Mutational analysis of a nanobody modelled against ApaG

The target was the Co2+/Mg2+ efflux protein ApaG from Saccharibacter, possibly a single domain of it.

Target sequence: MKAPPCYTATTHDVVVSVRTFWLEEHSTPEESQYAWLYHVVIDNGSSENLQLLSRSWTTLDANGQREDTQGLGVVGEQPFIAAKGQYQYTSGAELKTPTGFMKGLFHMIAPDSRQHFDITIPTVSLDSPHHGGLIH

Starting nanobody, numbered sequentially along the chain: QVQLVETGGGLVQPGGSLRLSCTASGFSFRLKEVTWYRQAPGKQRELVAVISGFGDRTNYTDSVRGRFTISRDNTKNMVYLQMNSLKPEDTAVYYCNVDGTSSWGQGTQVTVSS

Predicted complex (target, then binder):
Amino acid sequence: MKAPPCYTATTHDVVVSVRTFWLEEHSTPEESQYAWLYHVVIDNGSSENLQLLSRSWTTLDANGQREDTQGLGVVGEQPFIAAKGQYQYTSGAELKTPTGFMKGLFHMIAPDSRQHFDITIPTVSLDSPHHGGLIH
Amino acid sequence: QVQLVETGGGLVQPGGSLRLSCTASGFSFRLKEVTWYRQAPGKQRELVAVISGFGDRTNYTDSVRGRFTISRDNTKNMVYLQMNSLKPEDTAVYYCNVDGTSSWGQGTQVTVSS
């Protein structure tokens, strides 16, 4: 069994790692529905406590259709991530094409200094076994 | 453009129940985080309940926890809010929102009055 793809980006000693998993059971290629699970790990390597306030995501499908979203926190929470601490969550993505990309930002605050930070979410490739068609 | 449609509101007595529905026209929001908000006259919109894209995680504001249940049916592209033990302070226009988009539907009015 091969390891799922993992993408990383570092901003201000914060490392964001994203792993993707193709979801065959949630996908219906004949209806242009392609789904992935993605798992996010945020490692706060800085000396400051941080709070995740919101997130912004951009997806781009294989037809060039772009979708931008912005959400408060994660499932109604704005978690605190202690200095040298970690936070993880899992979510899903859907495209109308068998391949595409997603990227984004976490908008954070350091409560003690009251400074705001944008933390880069790495560009993630969303790939499926259906990208090459059925006939070879 | 996303067109969100909220339905199921109405006038009920205290202690009553309503089930709200959220759907989208011409757009799939399955596997996306969905949040119910409410806005009473003269107040800011406040979060009521949120459900993750797979439906495995939910959260609620404290004033509705134990009385309201958010759920979804991704095969129907629907999200629901079951509201039980309704109180006058639950009176508001209820809105659903998908993954933090800035677009809002017209909402559905819930009025709890004896």

All structures and outcomes reported here were predicted by computation, and none was measured in the laboratory.

Step 1. Ser28Asp + Leu31Val, both in CDR1, left the nanobody a weaker predicted binder. In the parent sequence, Ser28 hydrogen-bonded to target Glu94, and Leu31 lay against target His26 and Ala35. The variant could not be placed reliably on the target. Aspartate may have been repelled by Glu94, or valine may have been too short to reach its partners. Neither mutation was retained.

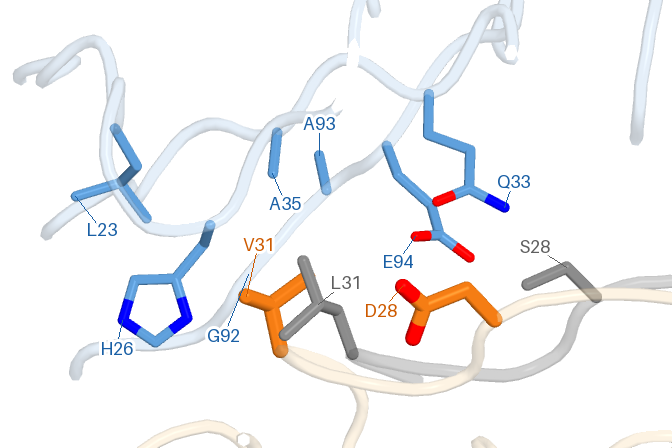
Ser28Asp + Leu31Val near target His26, Ala35 and Glu94, with old side chains in gray, new ones in orange and target residues in blue. Throughout, dashed lines are the polar contacts of just the one model drawn; the text goes by what most predictions agree on, which may be fewer bonds.

Step 2. Ser28Thr + Arg57Glu appeared to lower predicted affinity and was discarded. Threonine preserved the hydroxyl of Ser28, whereas glutamate reversed the charge of a CDR2 residue that had touched target Val75 and formed a salt bridge with target Glu77. No dependable binding geometry emerged, although repulsion from Glu77 was a plausible cause.

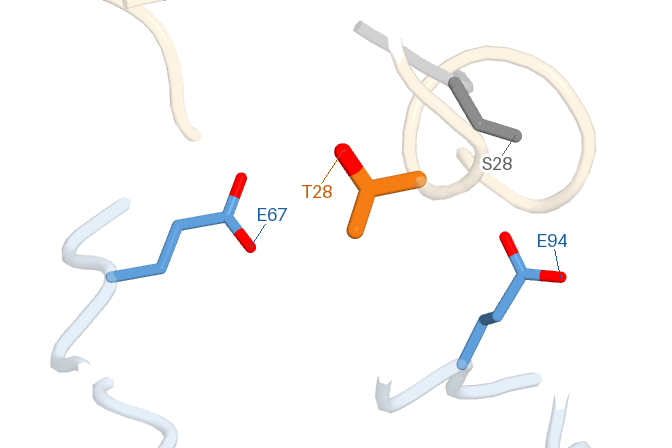
Ser28Thr overlaid on the parent pose, with target Glu67 and Glu94.

Step 3. For Phe27Tyr + Leu31Arg, the prediction was reduced binding. In CDR1, Phe27 had only grazed target Glu67, while Leu31 had rested on target His26 and Ala35. A long, charged arginine may have fitted that site poorly, but the modelled complex was too uncertain to show this. The parent sequence was kept.

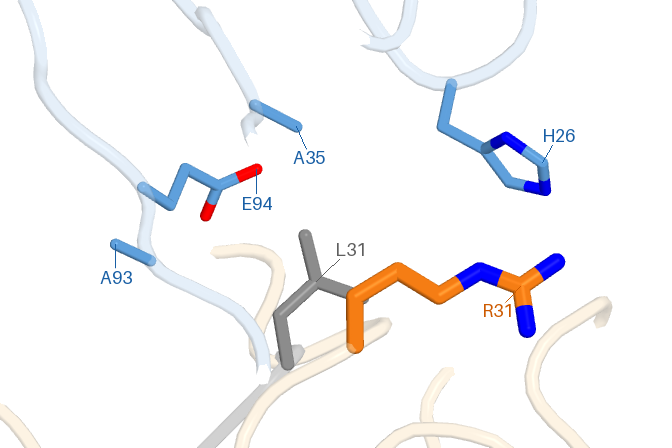
Leu31Arg with target His26, Ala35, Ala93 and Glu94.

Step 4. The Phe27Trp + Arg30Ile variant was predicted to bind the target less well and was set aside. Arg30 of CDR1 had donated a hydrogen bond to the backbone of target His26 and formed a salt bridge with target Glu94, neither of which an isoleucine side chain could supply. With no trustworthy pose, that loss could not be separated from the added bulk at binder position 27.

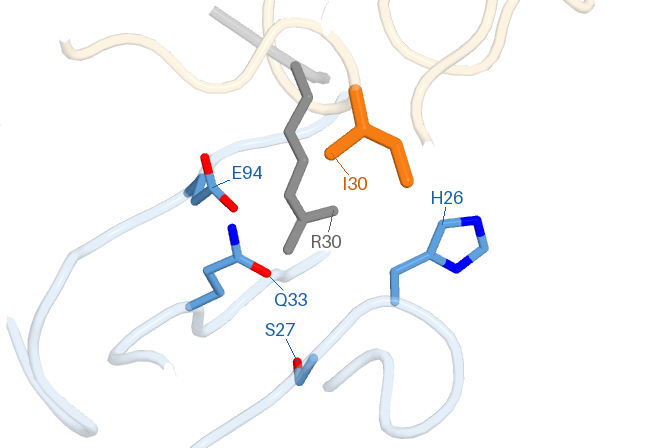
Arg30Ile overlaid on the parent pose, with target His26, Gln33 and Glu94.

Step 5. Leu31Asn + Val50Trp made the nanobody a far stronger predicted binder and gave the new parent sequence. Asn31 replaced nonpolar packing with hydrogen bonds to target Glu94 and the backbone of target His26. In CDR2, Val50 had touched only target Val75, whereas the broad ring of Trp50 also covered target Gly76. The nanobody shifted on the target, and its Ser28 and Arg30 lost their earlier polar bonds. In exchange, binder Lys32 formed a salt bridge with target Glu94, binder Glu33 hydrogen-bonded to target Ser91, and framework Tyr37 met target Leu72. The gain belonged to the pair, since neither mutation was examined alone.

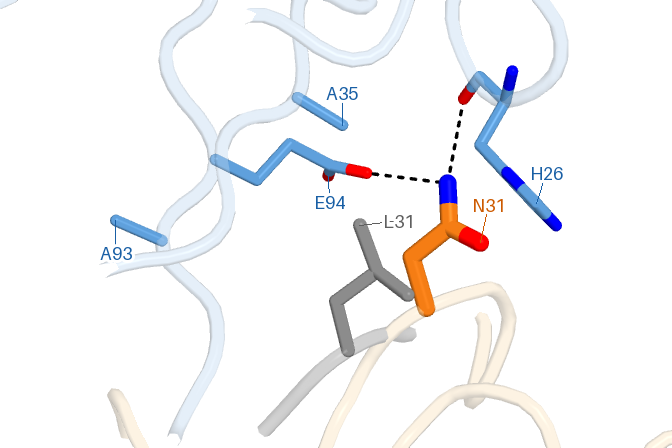
Leu31Asn with target His26, Ala35, Ala93 and Glu94.

Step 6. Trp50Lys + Asn59Gln appeared to lower predicted affinity sharply and was rejected. Both CDR2 residues had engaged one target loop, Trp50 by covering Val75 and Gly76, and Asn59 by bonding to the Val75 backbone and touching Gly76. The variant had no reliable placement. Lysine presumably could not replace a flat aromatic surface, and the longer glutamine may have misplaced the amide.

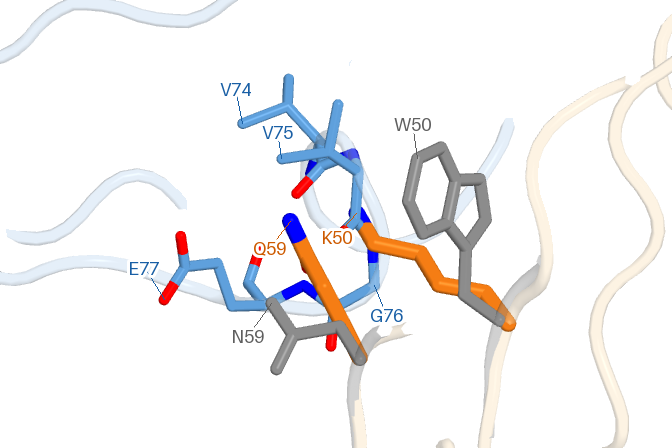
Trp50Lys + Asn59Gln overlaid on the parent pose, with target Val74, Val75, Gly76 and Glu77.

Step 7. The prediction for Asn31His + Glu33Gln, both in CDR1, was greatly reduced binding. His31 kept the hydrogen bond to target Glu94 but lost the one to the backbone of target His26. Gln33 still bonded to target Ser91, though without a negative charge. Either the missing backbone bond or the missing charge could have been responsible, and the parent sequence stood.

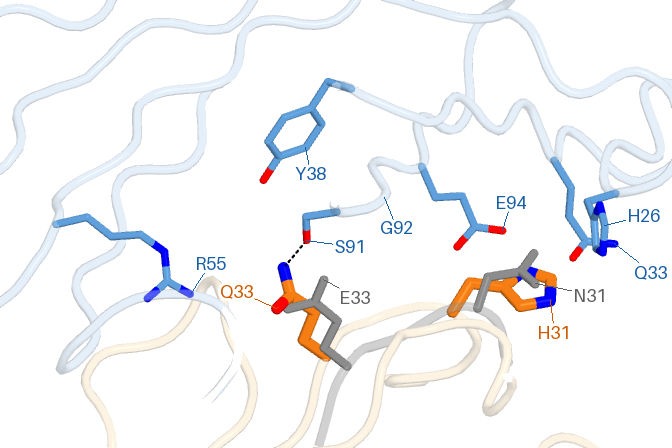
Asn31His + Glu33Gln with target His26, Arg55, Ser91 and Glu94.

Step 8. The Trp50Val + Phe54Tyr variant was predicted to bind much worse and was dropped. It removed the large ring from target Val75 and Gly76 and added a hydroxyl to Phe54, a CDR2 residue that had nestled against target Leu23 and His26. No convincing complex was obtained, so the two effects could not be distinguished.

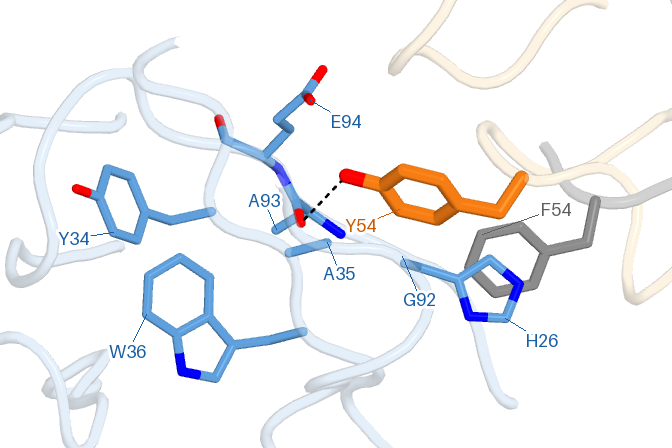
Phe54Tyr with target His26, Ala35, Gly92 and Glu94.

Step 9. Phe54Gln + Asn59Asp left the nanobody a much weaker predicted binder, with an unresolved pose, and was not kept. Glutamine took away the aromatic surface facing target Leu23 and His26. Aspartate, unlike asparagine, could not donate a side-chain hydrogen bond, which may have mattered at the backbone of target Val75. It also put a negative charge near target Glu77.

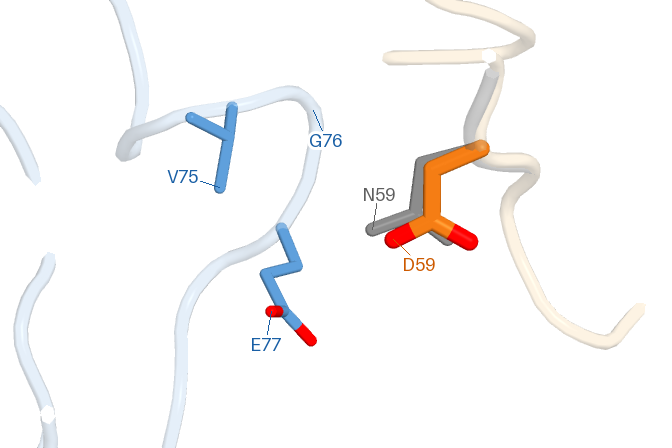
Asn59Asp overlaid on the parent pose, with target Val75, Gly76 and Glu77.

Step 10. Asp99Asn + Ser102Lys, both in CDR3, appeared to raise predicted affinity and was carried forward. Asn99 gave up the salt bridge that aspartate had made with target Arg55 and only brushed target Thr69, but binder Glu33 now paired with Arg55. Ser102 had made no lasting contact, whereas Lys102 lay along target Asp68 and Gln70. Binder Tyr37 gained a hydrogen bond to the backbone of target Leu72, and binder Gly100 bonded backbone to backbone with target Gln70. Together, the mutations may have seated CDR3 better against this partly acidic strand.

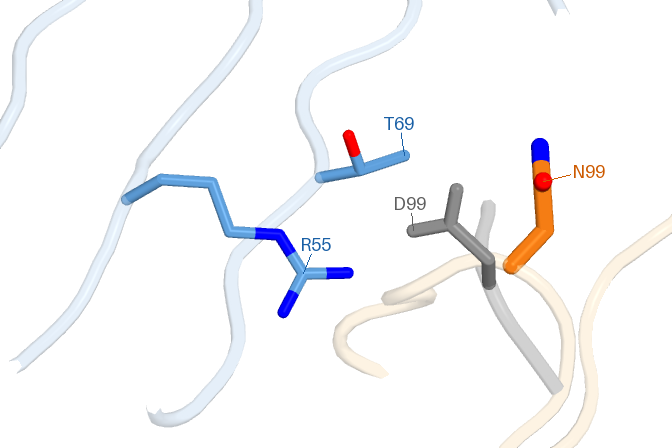
Asp99Asn with target Arg55 and Thr69.

Step 11. For Asn31Ser + Thr101Asn, the prediction was a steep reduction in binding, so the parent sequence was retained. Like histidine, the short Ser31 bonded to target Glu94 but not to the backbone of target His26. In CDR3, Asn101 lost the marginal contact of threonine with target Thr69. Although binder Asn99 gained a hydrogen bond to target Arg55, the binder lost the Glu33 salt bridge, the Tyr37 hydrogen bond and the packing of Asn59, suggesting a widely loosened interface.

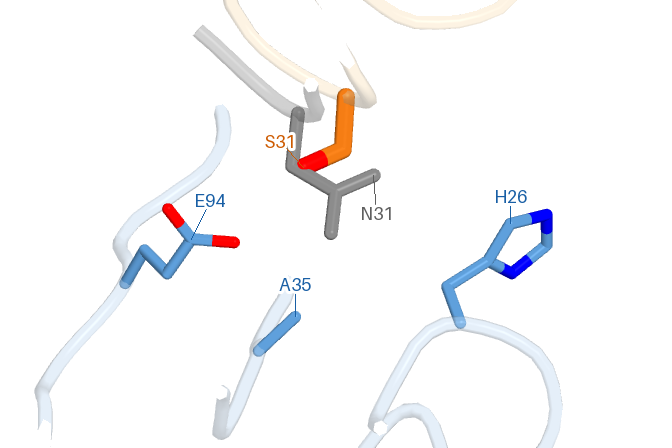
Asn31Ser with target His26, Ala35 and Glu94.

Step 12. The Trp50Ser + Gly100Val variant was predicted to bind far worse and was discarded. Serine was probably too small to cover target Val75 and Gly76, and a branched valine may have disturbed the close backbone pairing of binder Gly100 with target Gln70. Both explanations remained conjectural, as the variant could not be positioned with confidence.

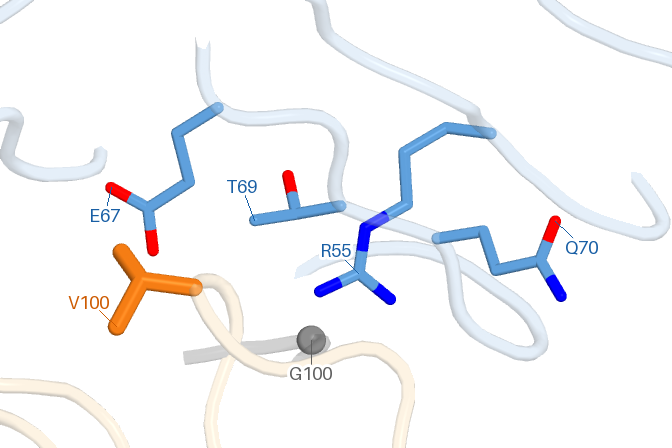
Gly100Val overlaid on the parent pose, with target Arg55, Glu67, Thr69 and Gln70.

Step 13. Arg30Glu + Asn31Gln left the nanobody about as good a predicted binder, and the parent sequence was unchanged. Arg30 had hydrogen-bonded to target Thr28 and Gln33, whereas Glu30 merely skimmed target Glu94. Gln31 lost the bond to Glu94 but kept the one to the backbone of target His26 and also leaned on that residue. Taken with the histidine and serine variants, this suggested that the backbone bond was the more important of the two made by Asn31.

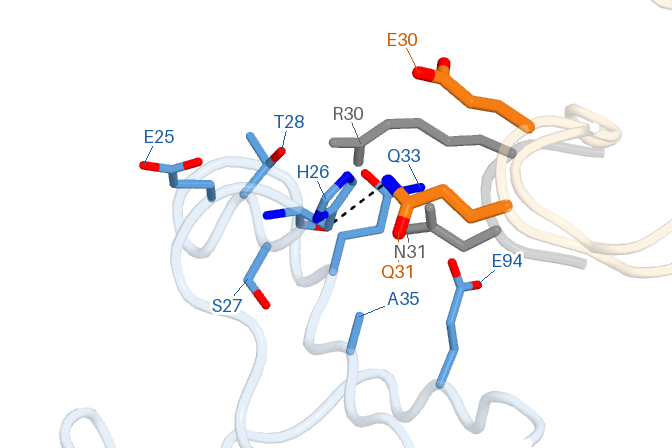
Arg30Glu + Asn31Gln with target His26, Thr28, Gln33 and Glu94.

Step 14. Asn31Leu + Trp50Val appeared to lower predicted affinity greatly and was rejected. It reversed step 5. Leu31 made only glancing contact with target His26, Ala35, Gly92 and Ala93, and Val50 reached target Val75 but not Gly76. The nanobody moved again, its Arg30 regaining target Glu94 and its Glu33 returning to target Val75, while its Lys32 lost the salt bridge with Glu94 and its Tyr37 left target Leu72. The original pair thus seemed to favor a poorer arrangement even with the altered CDR3.

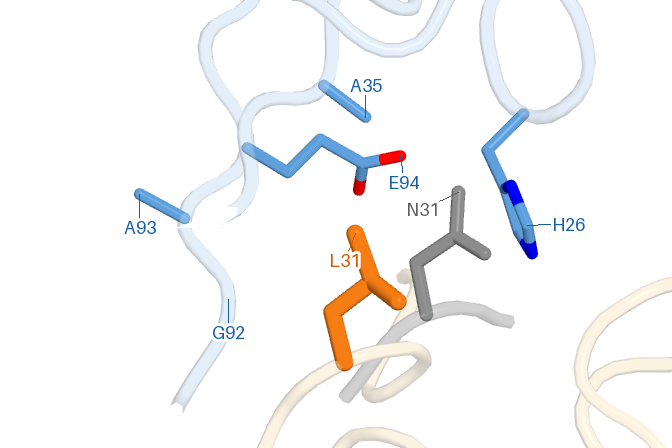
Asn31Leu with target His26, Ala35, Gly92, Ala93 and Glu94.

Step 15. The prediction for Asn31Phe + Phe54Tyr was much weaker binding, and neither mutation was kept. Phe31 rested against target His26 but made neither of the hydrogen bonds of asparagine. Tyr54 touched and hydrogen-bonded to His26, yet lost the contacts of phenylalanine with target Leu23 and Leu37. The hydroxyl may have been unsuited to that nonpolar patch, although the change at binder position 31 could also have explained the decline.

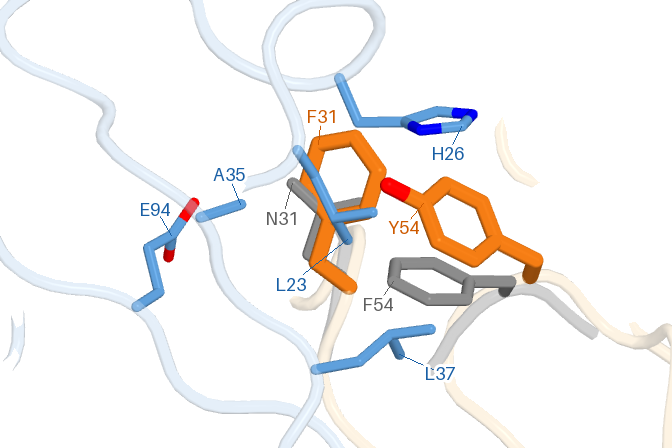
Asn31Phe + Phe54Tyr with target Leu23, His26, Leu37 and Glu94.

Step 16. The Phe27Lys + Gly55Asp variant was predicted to bind the target better and was adopted. Neither position, in CDR1 and CDR2 respectively, made a persistent target contact before or after, so direct contacts did not explain the result. Nearby, binder Asn31 gained packing against target His26 and binder Phe54 against target Gly92, possibly through an indirect effect on the loops.

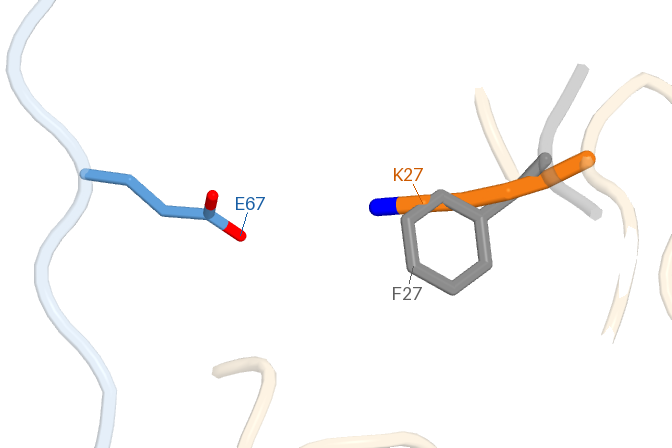
Phe27Lys with target Glu67.

The best design came from step 16 and carried Phe27Lys + Leu31Asn + Val50Trp + Gly55Asp + Asp99Asn + Ser102Lys. Its interface was modelled with confidence, and its predicted binding was far better than that of the starting nanobody.

Final sequence: QVQLVETGGGLVQPGGSLRLSCTASGKSFRNKEVTWYRQAPGKQRELVAWISGFDDRTNYTDSVRGRFTISRDNTKNMVYLQMNSLKPEDTAVYYCNVNGTKSWGQGTQVTVSS

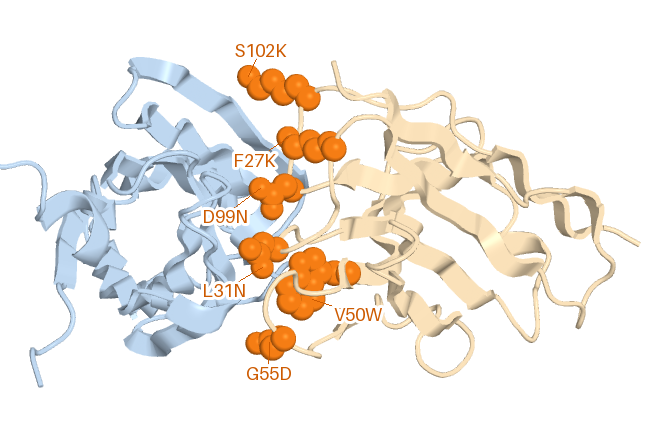
The final complex, with the target in pale blue, the binder in pale orange and side chains differing from the start as orange spheres.

The predictions favored a binder spanning three regions of ApaG, although the pairing of mutations made each single-residue preference an inference. Around helical His26 of the target, they favored an amide at binder position 31 that reached the backbone, and phenylalanine at position 54 against target Leu23, Ala35, Leu37 and Gly92, with binder Lys32 pairing with target Glu94. At the target's Val75 and Gly76 loop, they favored the broad ring of binder Trp50 and the short amide of Asn59, while framework Tyr37 and Leu47 covered neighboring target Leu72. Around target Arg55, Asp68 and Gln70, they favored an acidic residue at binder position 33 for the arginine, glycine at 100 for backbone pairing, and Asn99 together with Lys102.

Binder position 30 appeared tolerant in the later pose, and charged residues at 27 and 55 were favored as a pair without lasting contact. The changes to avoid, according to the predictions, were side chains at 31 that missed the target His26 backbone, smaller or nonaromatic residues at 50, polar replacements at 54 and, more tentatively, acidic residues facing target Glu77 or added bulk at 100.